Mutating a minibinder against a TIGR02301 family protein

The target was a TIGR02301 family protein from Cohaesibacter, possibly a single domain of it: MPNLRPILTFNAKASAFLLIMTAAFCLSPLPGRAADNNLPPYEQNLRRLSSIVGALMYLDPLCNGSDPKDWYFQMAALLEAENADDARARQLKDHFNKSYLAYSKTYRSCNDQARKATRLYHTEGQSLLATLKLKHAR

The starting design was a 65-residue minibinder: QKLKSGRTRKEVFKLLLEALFNGKDSEEAKKVSKEEIRELKKASSKMFEGPAPEYSEEELKEIAE

In silico complex, binder last:
């Protein structure tokens, strides 16, 4: 008697095309950016510069033997050059002071990590200062 | 505002800070007179005013990592 053909099981398609269209929700606002602030880019750059000067007031004397009073004077000159009102001056001083204290509590000596941070801050400070010049050349 | 030299405080500040970041190359710093430095120092009293700030240990650790 003719038998029915054996039932062929479907091979699971090893369909290799996982088109993972990662839906780039790049159009979606990022949570961190949305909370980043309403600060103008110039003010963000000034706060970052203040943090760098604060870090270097500790790190640069520690690693390169510079005078911390030179860094302190630069922060004071920044505040004067900006003619900052009291609220603005307090914000810039807070970034400076926090950074100084943070590094002074973290590094007791000029180890490799401190030396690297010092070099990186010198580089970032130079770049940031050049950016500030271009913004105000007009 | 402008210093007695006619240069702005921003101009003088940027020259001095550039010299400091560049490892004290003398050309930028030598463009600034002692009088301009003195005027900036006298006007910088805001750094010396107010109480010492207090920060939490958690805040400081986040900065210096």

All structures and changes in binding described here were computed, not measured.

In the starting model, binder helix 1 laid F13, L17, L20 and F21 across a largely nonpolar target surface that included L49, W71, L78 and L129. Helix 2 lay along target Y72 to E80, and helix 3 sat against target K98 to T106. Each trial was made from, and compared with, the working design, meaning the best one so far.

1. I63L changed a helix 3 isoleucine that rested on target K98, S99 and A102. The variant ranked about the same and was not kept. Leucine only grazed target K98, which suggested that the original packing contributed little.

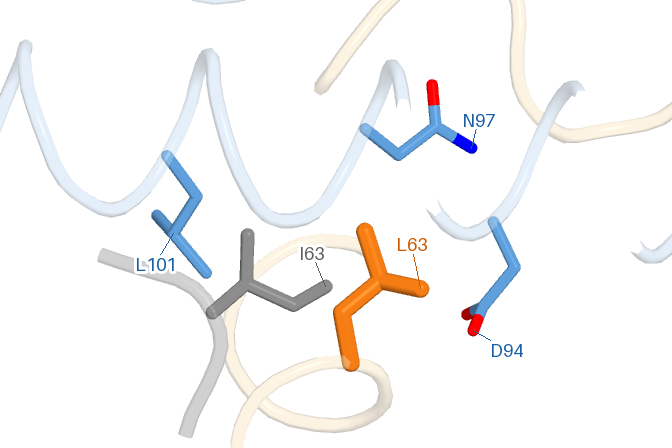
I63L, with the old side chain in gray, the new one in orange and target D94, N97 and L101 in blue. The close-ups each come from a single predicted structure, whose polar contacts are dashed; the description keeps to bonds found in a majority of the models.

2. F21Y added a hydroxyl to a helix 1 ring nestled among target L49, I52, L56, W71 and L129. Predicted affinity decreased, so phenylalanine stayed. The variant could not be placed reliably, but burying a polar group in such an oily pocket was probably costly.

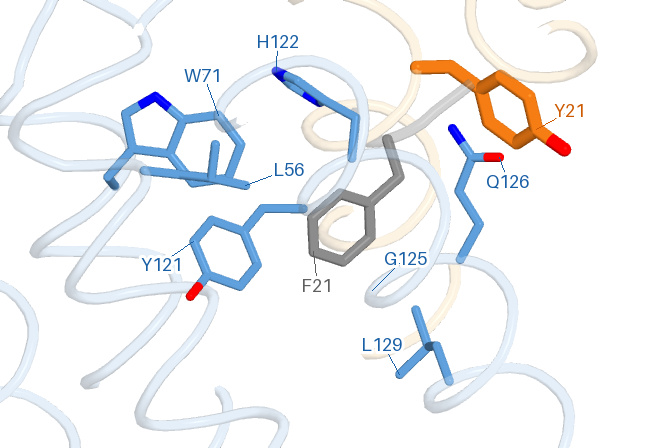
F21Y with target L56, W71, H122 and L129.

3. I37W put tryptophan in helix 2, where isoleucine just brushed target F73. It ranked worse and was dropped. With no dependable model of the complex, crowding by the large ring remained only a possible cause.

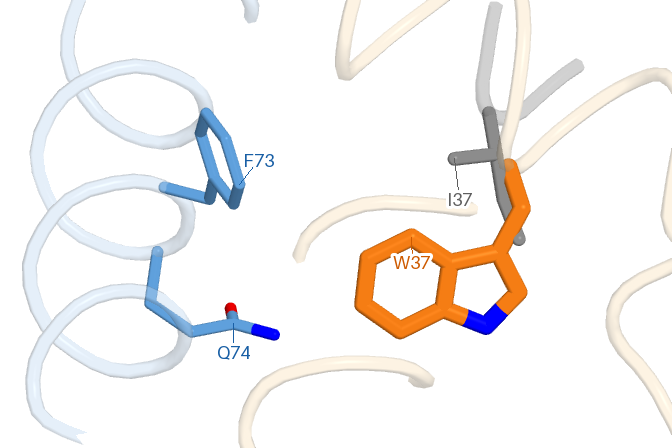
I37W beside target F73 and Q74.

4. R9Y and M47F came together. In helix 1, R9 formed a salt bridge with target E80, while M47 in helix 2 lay against target Y72, A76 and L79. Predicted affinity increased greatly, and both mutations entered the working design. Y9 leaned on target E80 and A81, while F47 met target L79, E80 and A89 and made a backbone hydrogen bond to target K93. Broad, rigid rings may have covered this helix better than flexible chains, though neither mutation could be credited alone.

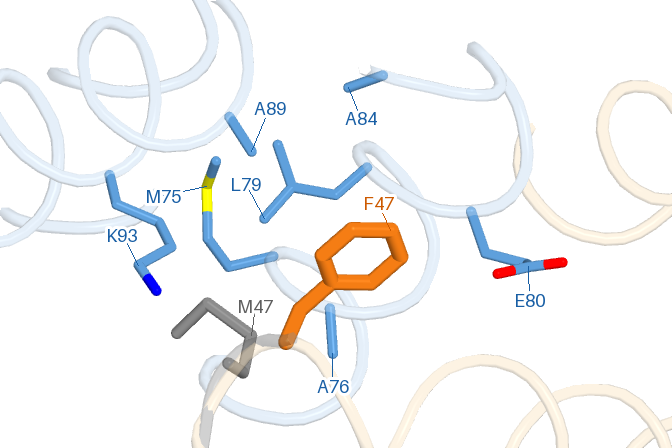
M47F among target A76, L79, E80, A89 and K93.

5. F21H placed histidine where phenylalanine filled the pocket around target L56, W71 and L129. This ranked far worse and was rejected. No trustworthy binding mode emerged. As with tyrosine, the likely problem was polarity in a nonpolar site, here compounded by a smaller ring.

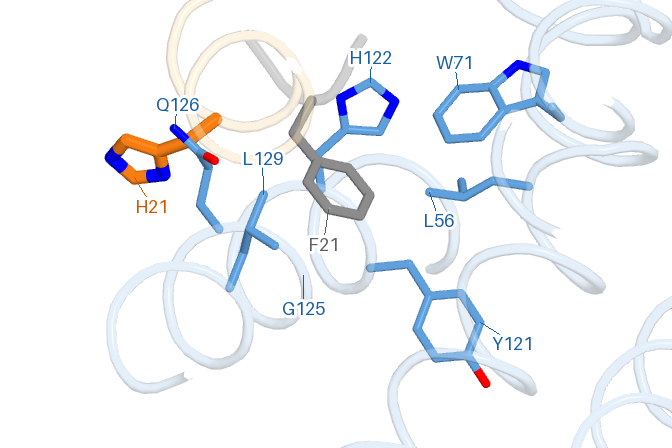
F21H, overlaid on the earlier pose, with target L56, W71 and L129.

6. E11G removed a helix 1 side chain that scarcely reached target L134. Predicted affinity was essentially unchanged, and glutamate was retained. Glycine made no lasting contact, so the position appeared peripheral.

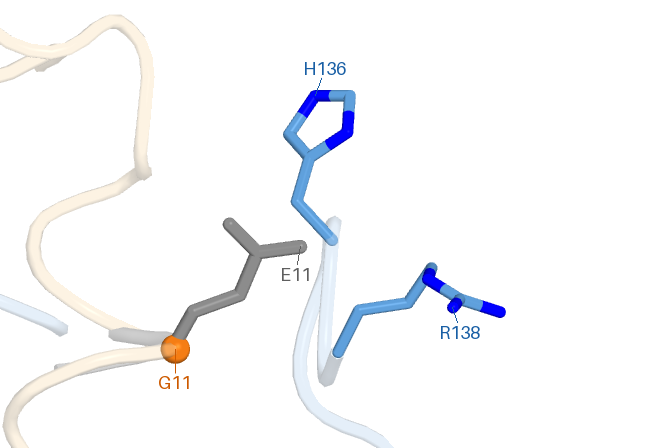
E11G with target H136 and R138.

7. S26I replaced a loop serine that had no stable contact with the target. The variant ranked better and became the working design. Isoleucine settled against target D70 and F73. The added nonpolar packing apparently outweighed any repulsion from binder D25, now close to the similarly charged target D70.

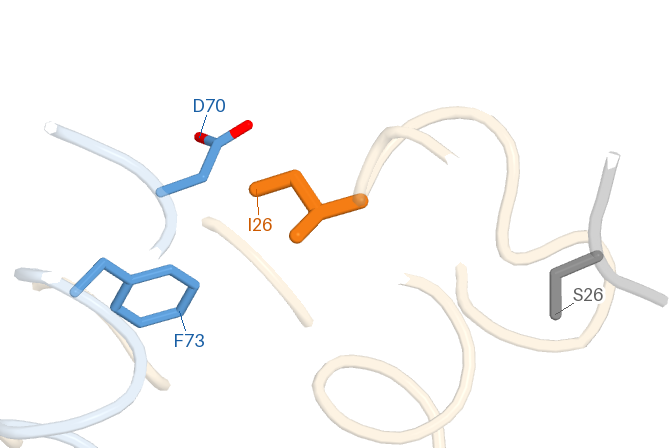
S26I with target D70 and F73.

8. L20R and G23S were paired. L20 in helix 1 contacted target D70, W71 and Q74, and the loop residue G23 skimmed target H122. Predicted affinity decreased, and neither was kept. R20 formed a salt bridge with target D70 but no longer met Q74, S23 found no partner, and binder L17 lost its contact with target V53. The new charge pair may not have repaid the disturbed packing, or the loop may have needed glycine.

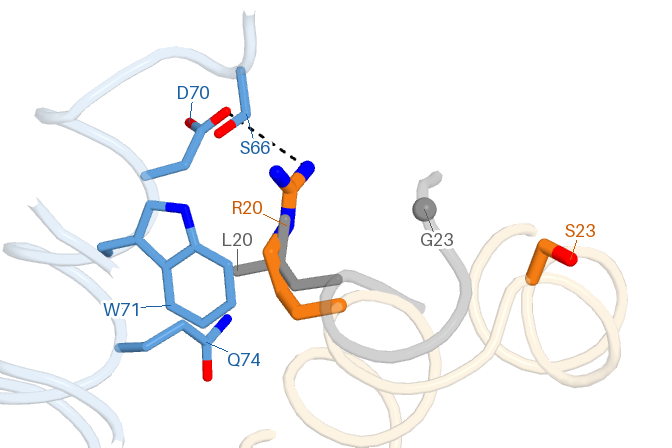
L20R and G23S with target D70, W71 and Q74.

9. L17K was combined with A64L. In helix 1, L17 touched target L49, V53, Q74 and L129, while A64 in helix 3 touched target A102, Y103 and T106. The pair ranked far worse and was discarded. Its placement was uncertain. Burying lysine's charge among nonpolar residues was a plausible cause, but the added bulk at binder position 64 could not be excluded.

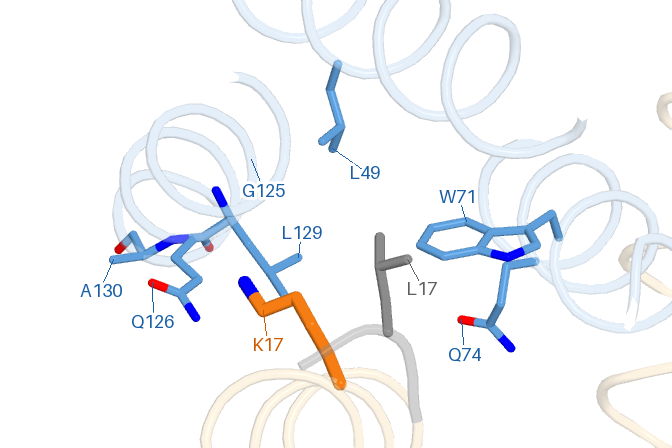
L17K, overlaid on the earlier pose, with target L49, W71, Q74 and L129.

10. K10M exchanged a helix 1 lysine that lay on target A81 and L134 and formed a salt bridge with E82. The ranking hardly moved, so lysine stayed. Methionine packed against all of these and target L132, perhaps offsetting the lost charge pair.

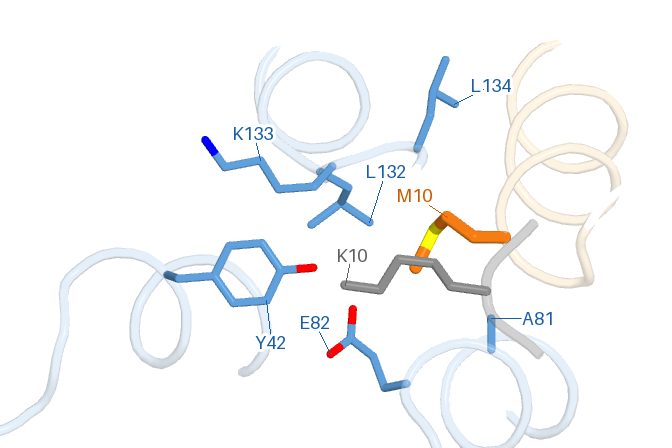
K10M among target A81, E82, L132 and L134.

11. I63Q introduced a polar side chain where helix 3 met target K98, S99 and A102. Predicted affinity held about level, and the mutation was left out. Glutamine kept the same neighbours, and together with I63L this pointed to a tolerant position.

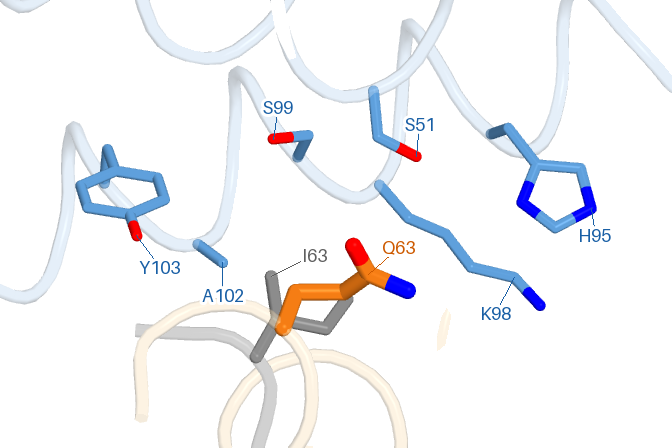
I63Q with target K98, S99 and A102.

12. E57A shortened the helix 3 glutamate that paired with target K105. It ranked much like the working design and was not adopted. Alanine made no consistent contact, so the salt bridge was probably worth little, as is common where water competes for the charges.

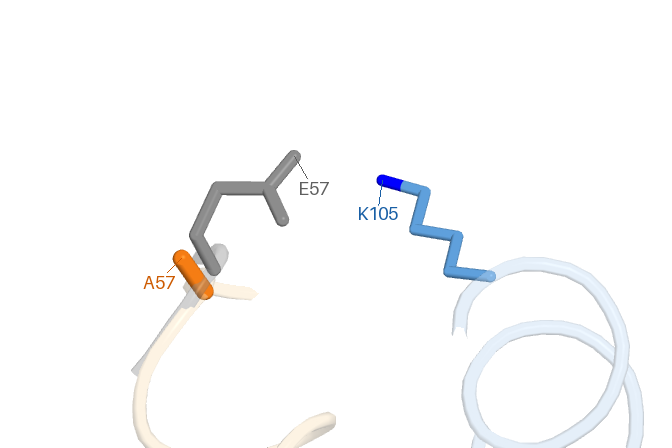
E57A with target K105.

13. G23Y installed a large ring at the loop glycine that lightly touched target H122. The design ranked worse, and glycine remained. Tyrosine did not engage the target, and hydrogen bonds from binder L17 and N22 to target Q74 and Q126, respectively, disappeared. Glycine may have let the loop turn without disturbing helix 1, which would also fit the trial containing G23S.

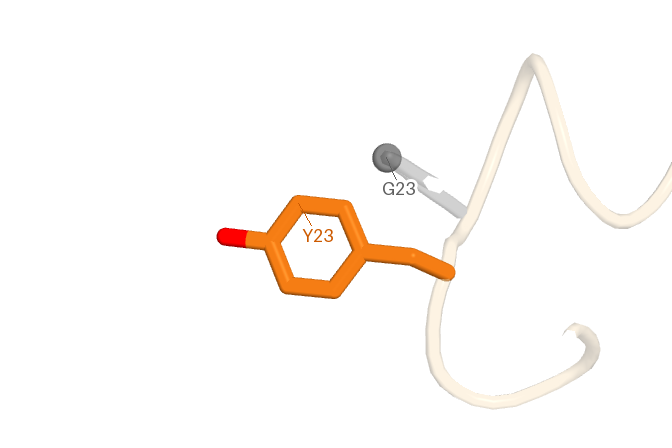
G23Y, with no target residue near enough to be drawn.

14. S44A removed the hydroxyl from a helix 2 serine facing target A76 and E80. There was no clear change in predicted affinity, and serine was kept. Alanine still met target A76, although binder F48 lost contact with target M75, K93 and F96. The hydroxyl seemed dispensable.

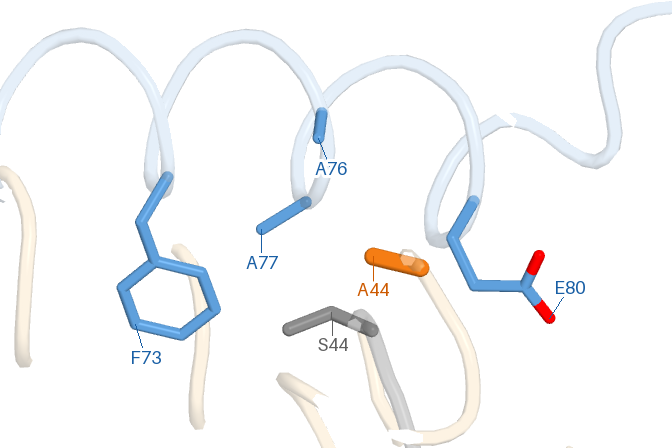
S44A with target F73, A76, A77 and E80.

15. Q1S altered the binder's first residue, which made only glancing contact with target N83. The variant ranked about equally and was set aside. Serine had no persistent partner, consistent with a chain end that contributed little.

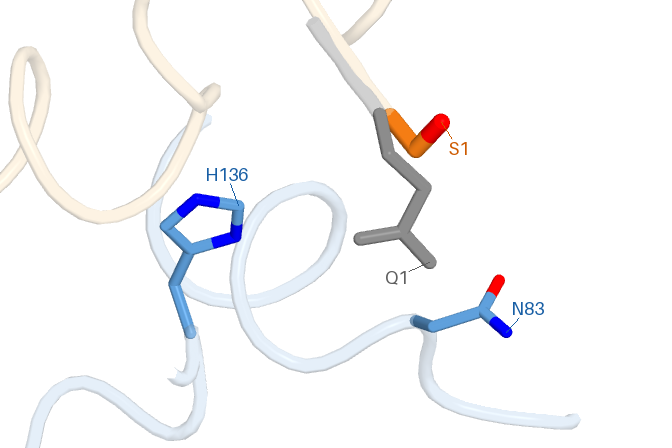
Q1S with target N83 and H136.

16. S44M lengthened the small helix 2 side chain next to target A76 and E80. Predicted affinity decreased sharply, and the mutation was rejected. The complex could not be modelled with confidence. Since alanine had been tolerated, methionine was probably too large for the gap between the helices.

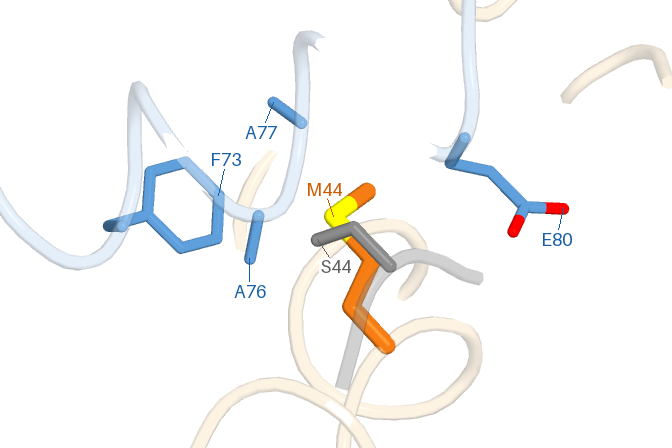
S44M with target F73, A76, A77 and E80.

17. L40M and A43Y both changed helix 2, where L40 rested on target F73 and A77, and A43 on target E80. Together they ranked far worse and were dropped. M40 retained only target F73, Y43 hardly reached target E80, and binder L17 and F21 lost backbone hydrogen bonds to the target. A poorer fit in helix 2 may have unsettled helix 1, though the two mutations' effects could not be separated.

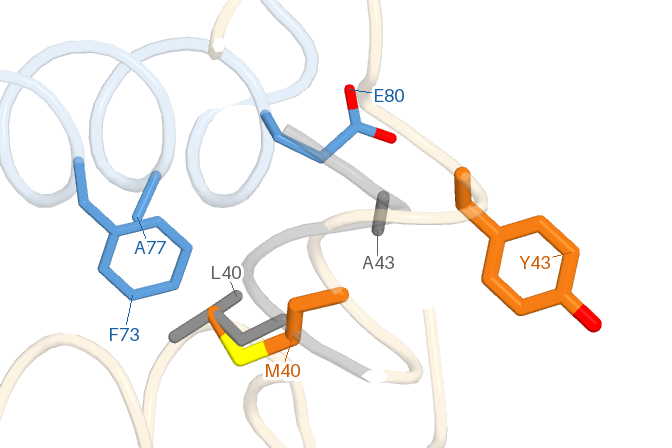
L40M and A43Y with target F73, A77 and E80.

18. F48M replaced a helix 2 ring lying against target Y72, M75, A76, K93 and F96. Predicted affinity stayed about the same, and phenylalanine was retained. Methionine reached the same residues and added a backbone hydrogen bond to target Y72, suggesting that nonpolar bulk sufficed without a ring.

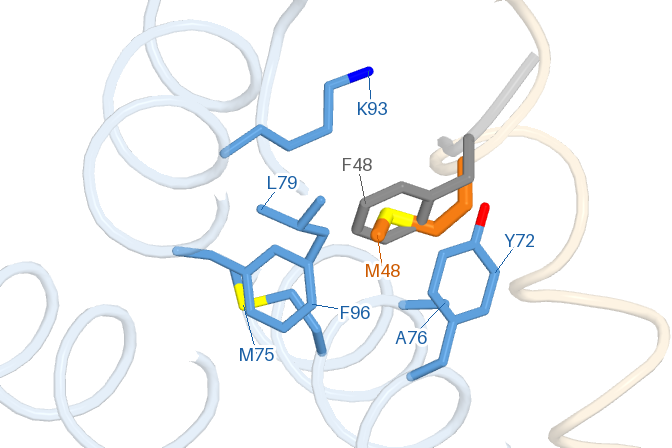
F48M among target Y72, M75, A76, K93 and F96.

19. P51L changed a loop proline after helix 2 that made no sustained contact with the target. A large increase in predicted affinity followed, and the mutation joined the working design. Leucine nestled among target Y72, M75, K93 and F96, while binder F48 gave up target M75 and the backbone of binder E49 bonded to target K93. Leucine probably filled this patch more fully, and removing proline may have freed the loop to approach it.

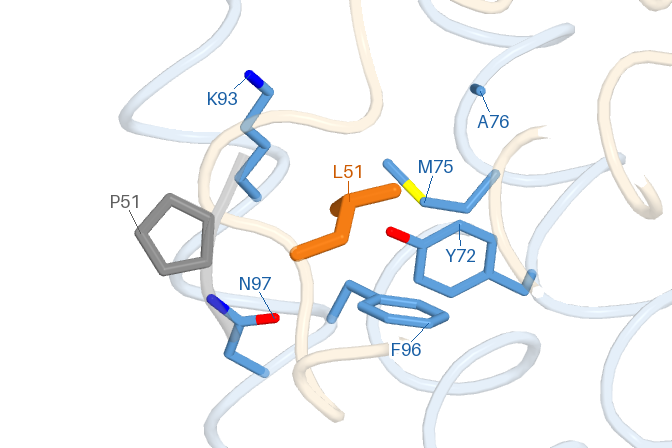
P51L with target Y72, M75, K93 and F96.

The best design carried R9Y, S26I, M47F and P51L and ranked far better than the start: QKLKSGRTYKEVFKLLLEALFNGKDIEEAKKVSKEEIRELKKASSKFFEGLAPEYSEEELKEIAE

Its interface was modelled with confidence, and helix 3 had moved from its starting site to lie against target K69, Y72 and F73.

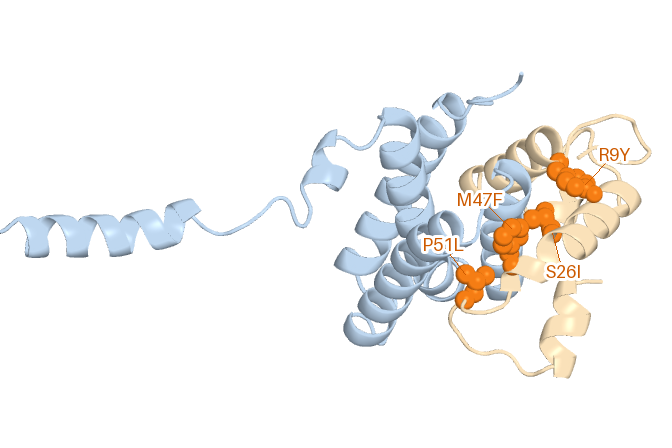
The final complex, with the target pale blue, the binder pale orange and the side chains from R9Y, S26I, M47F and P51L as orange spheres.

For this target, the predictions favored a nonpolar face on binder helix 1, with phenylalanine at 21 in the pocket around target L49, W71 and L129 and, judging from paired mutations, leucines at 17 and 20. They rewarded branched nonpolar residues in the binder's loops, I26 against target F73 and L51 against target Y72, M75 and F96, as well as the combination of Y9 and F47 near target E80. Helix 2 did best with a small residue at 44 and accepted phenylalanine or methionine at 48, while binder positions 1, 10, 11, 57 and 63 tolerated the changes tried. The predictions argued against polar rings at binder position 21, added bulk at 23, 37 or 44, and the L40M and A43Y pair, and less certainly against charges at 17 or 20.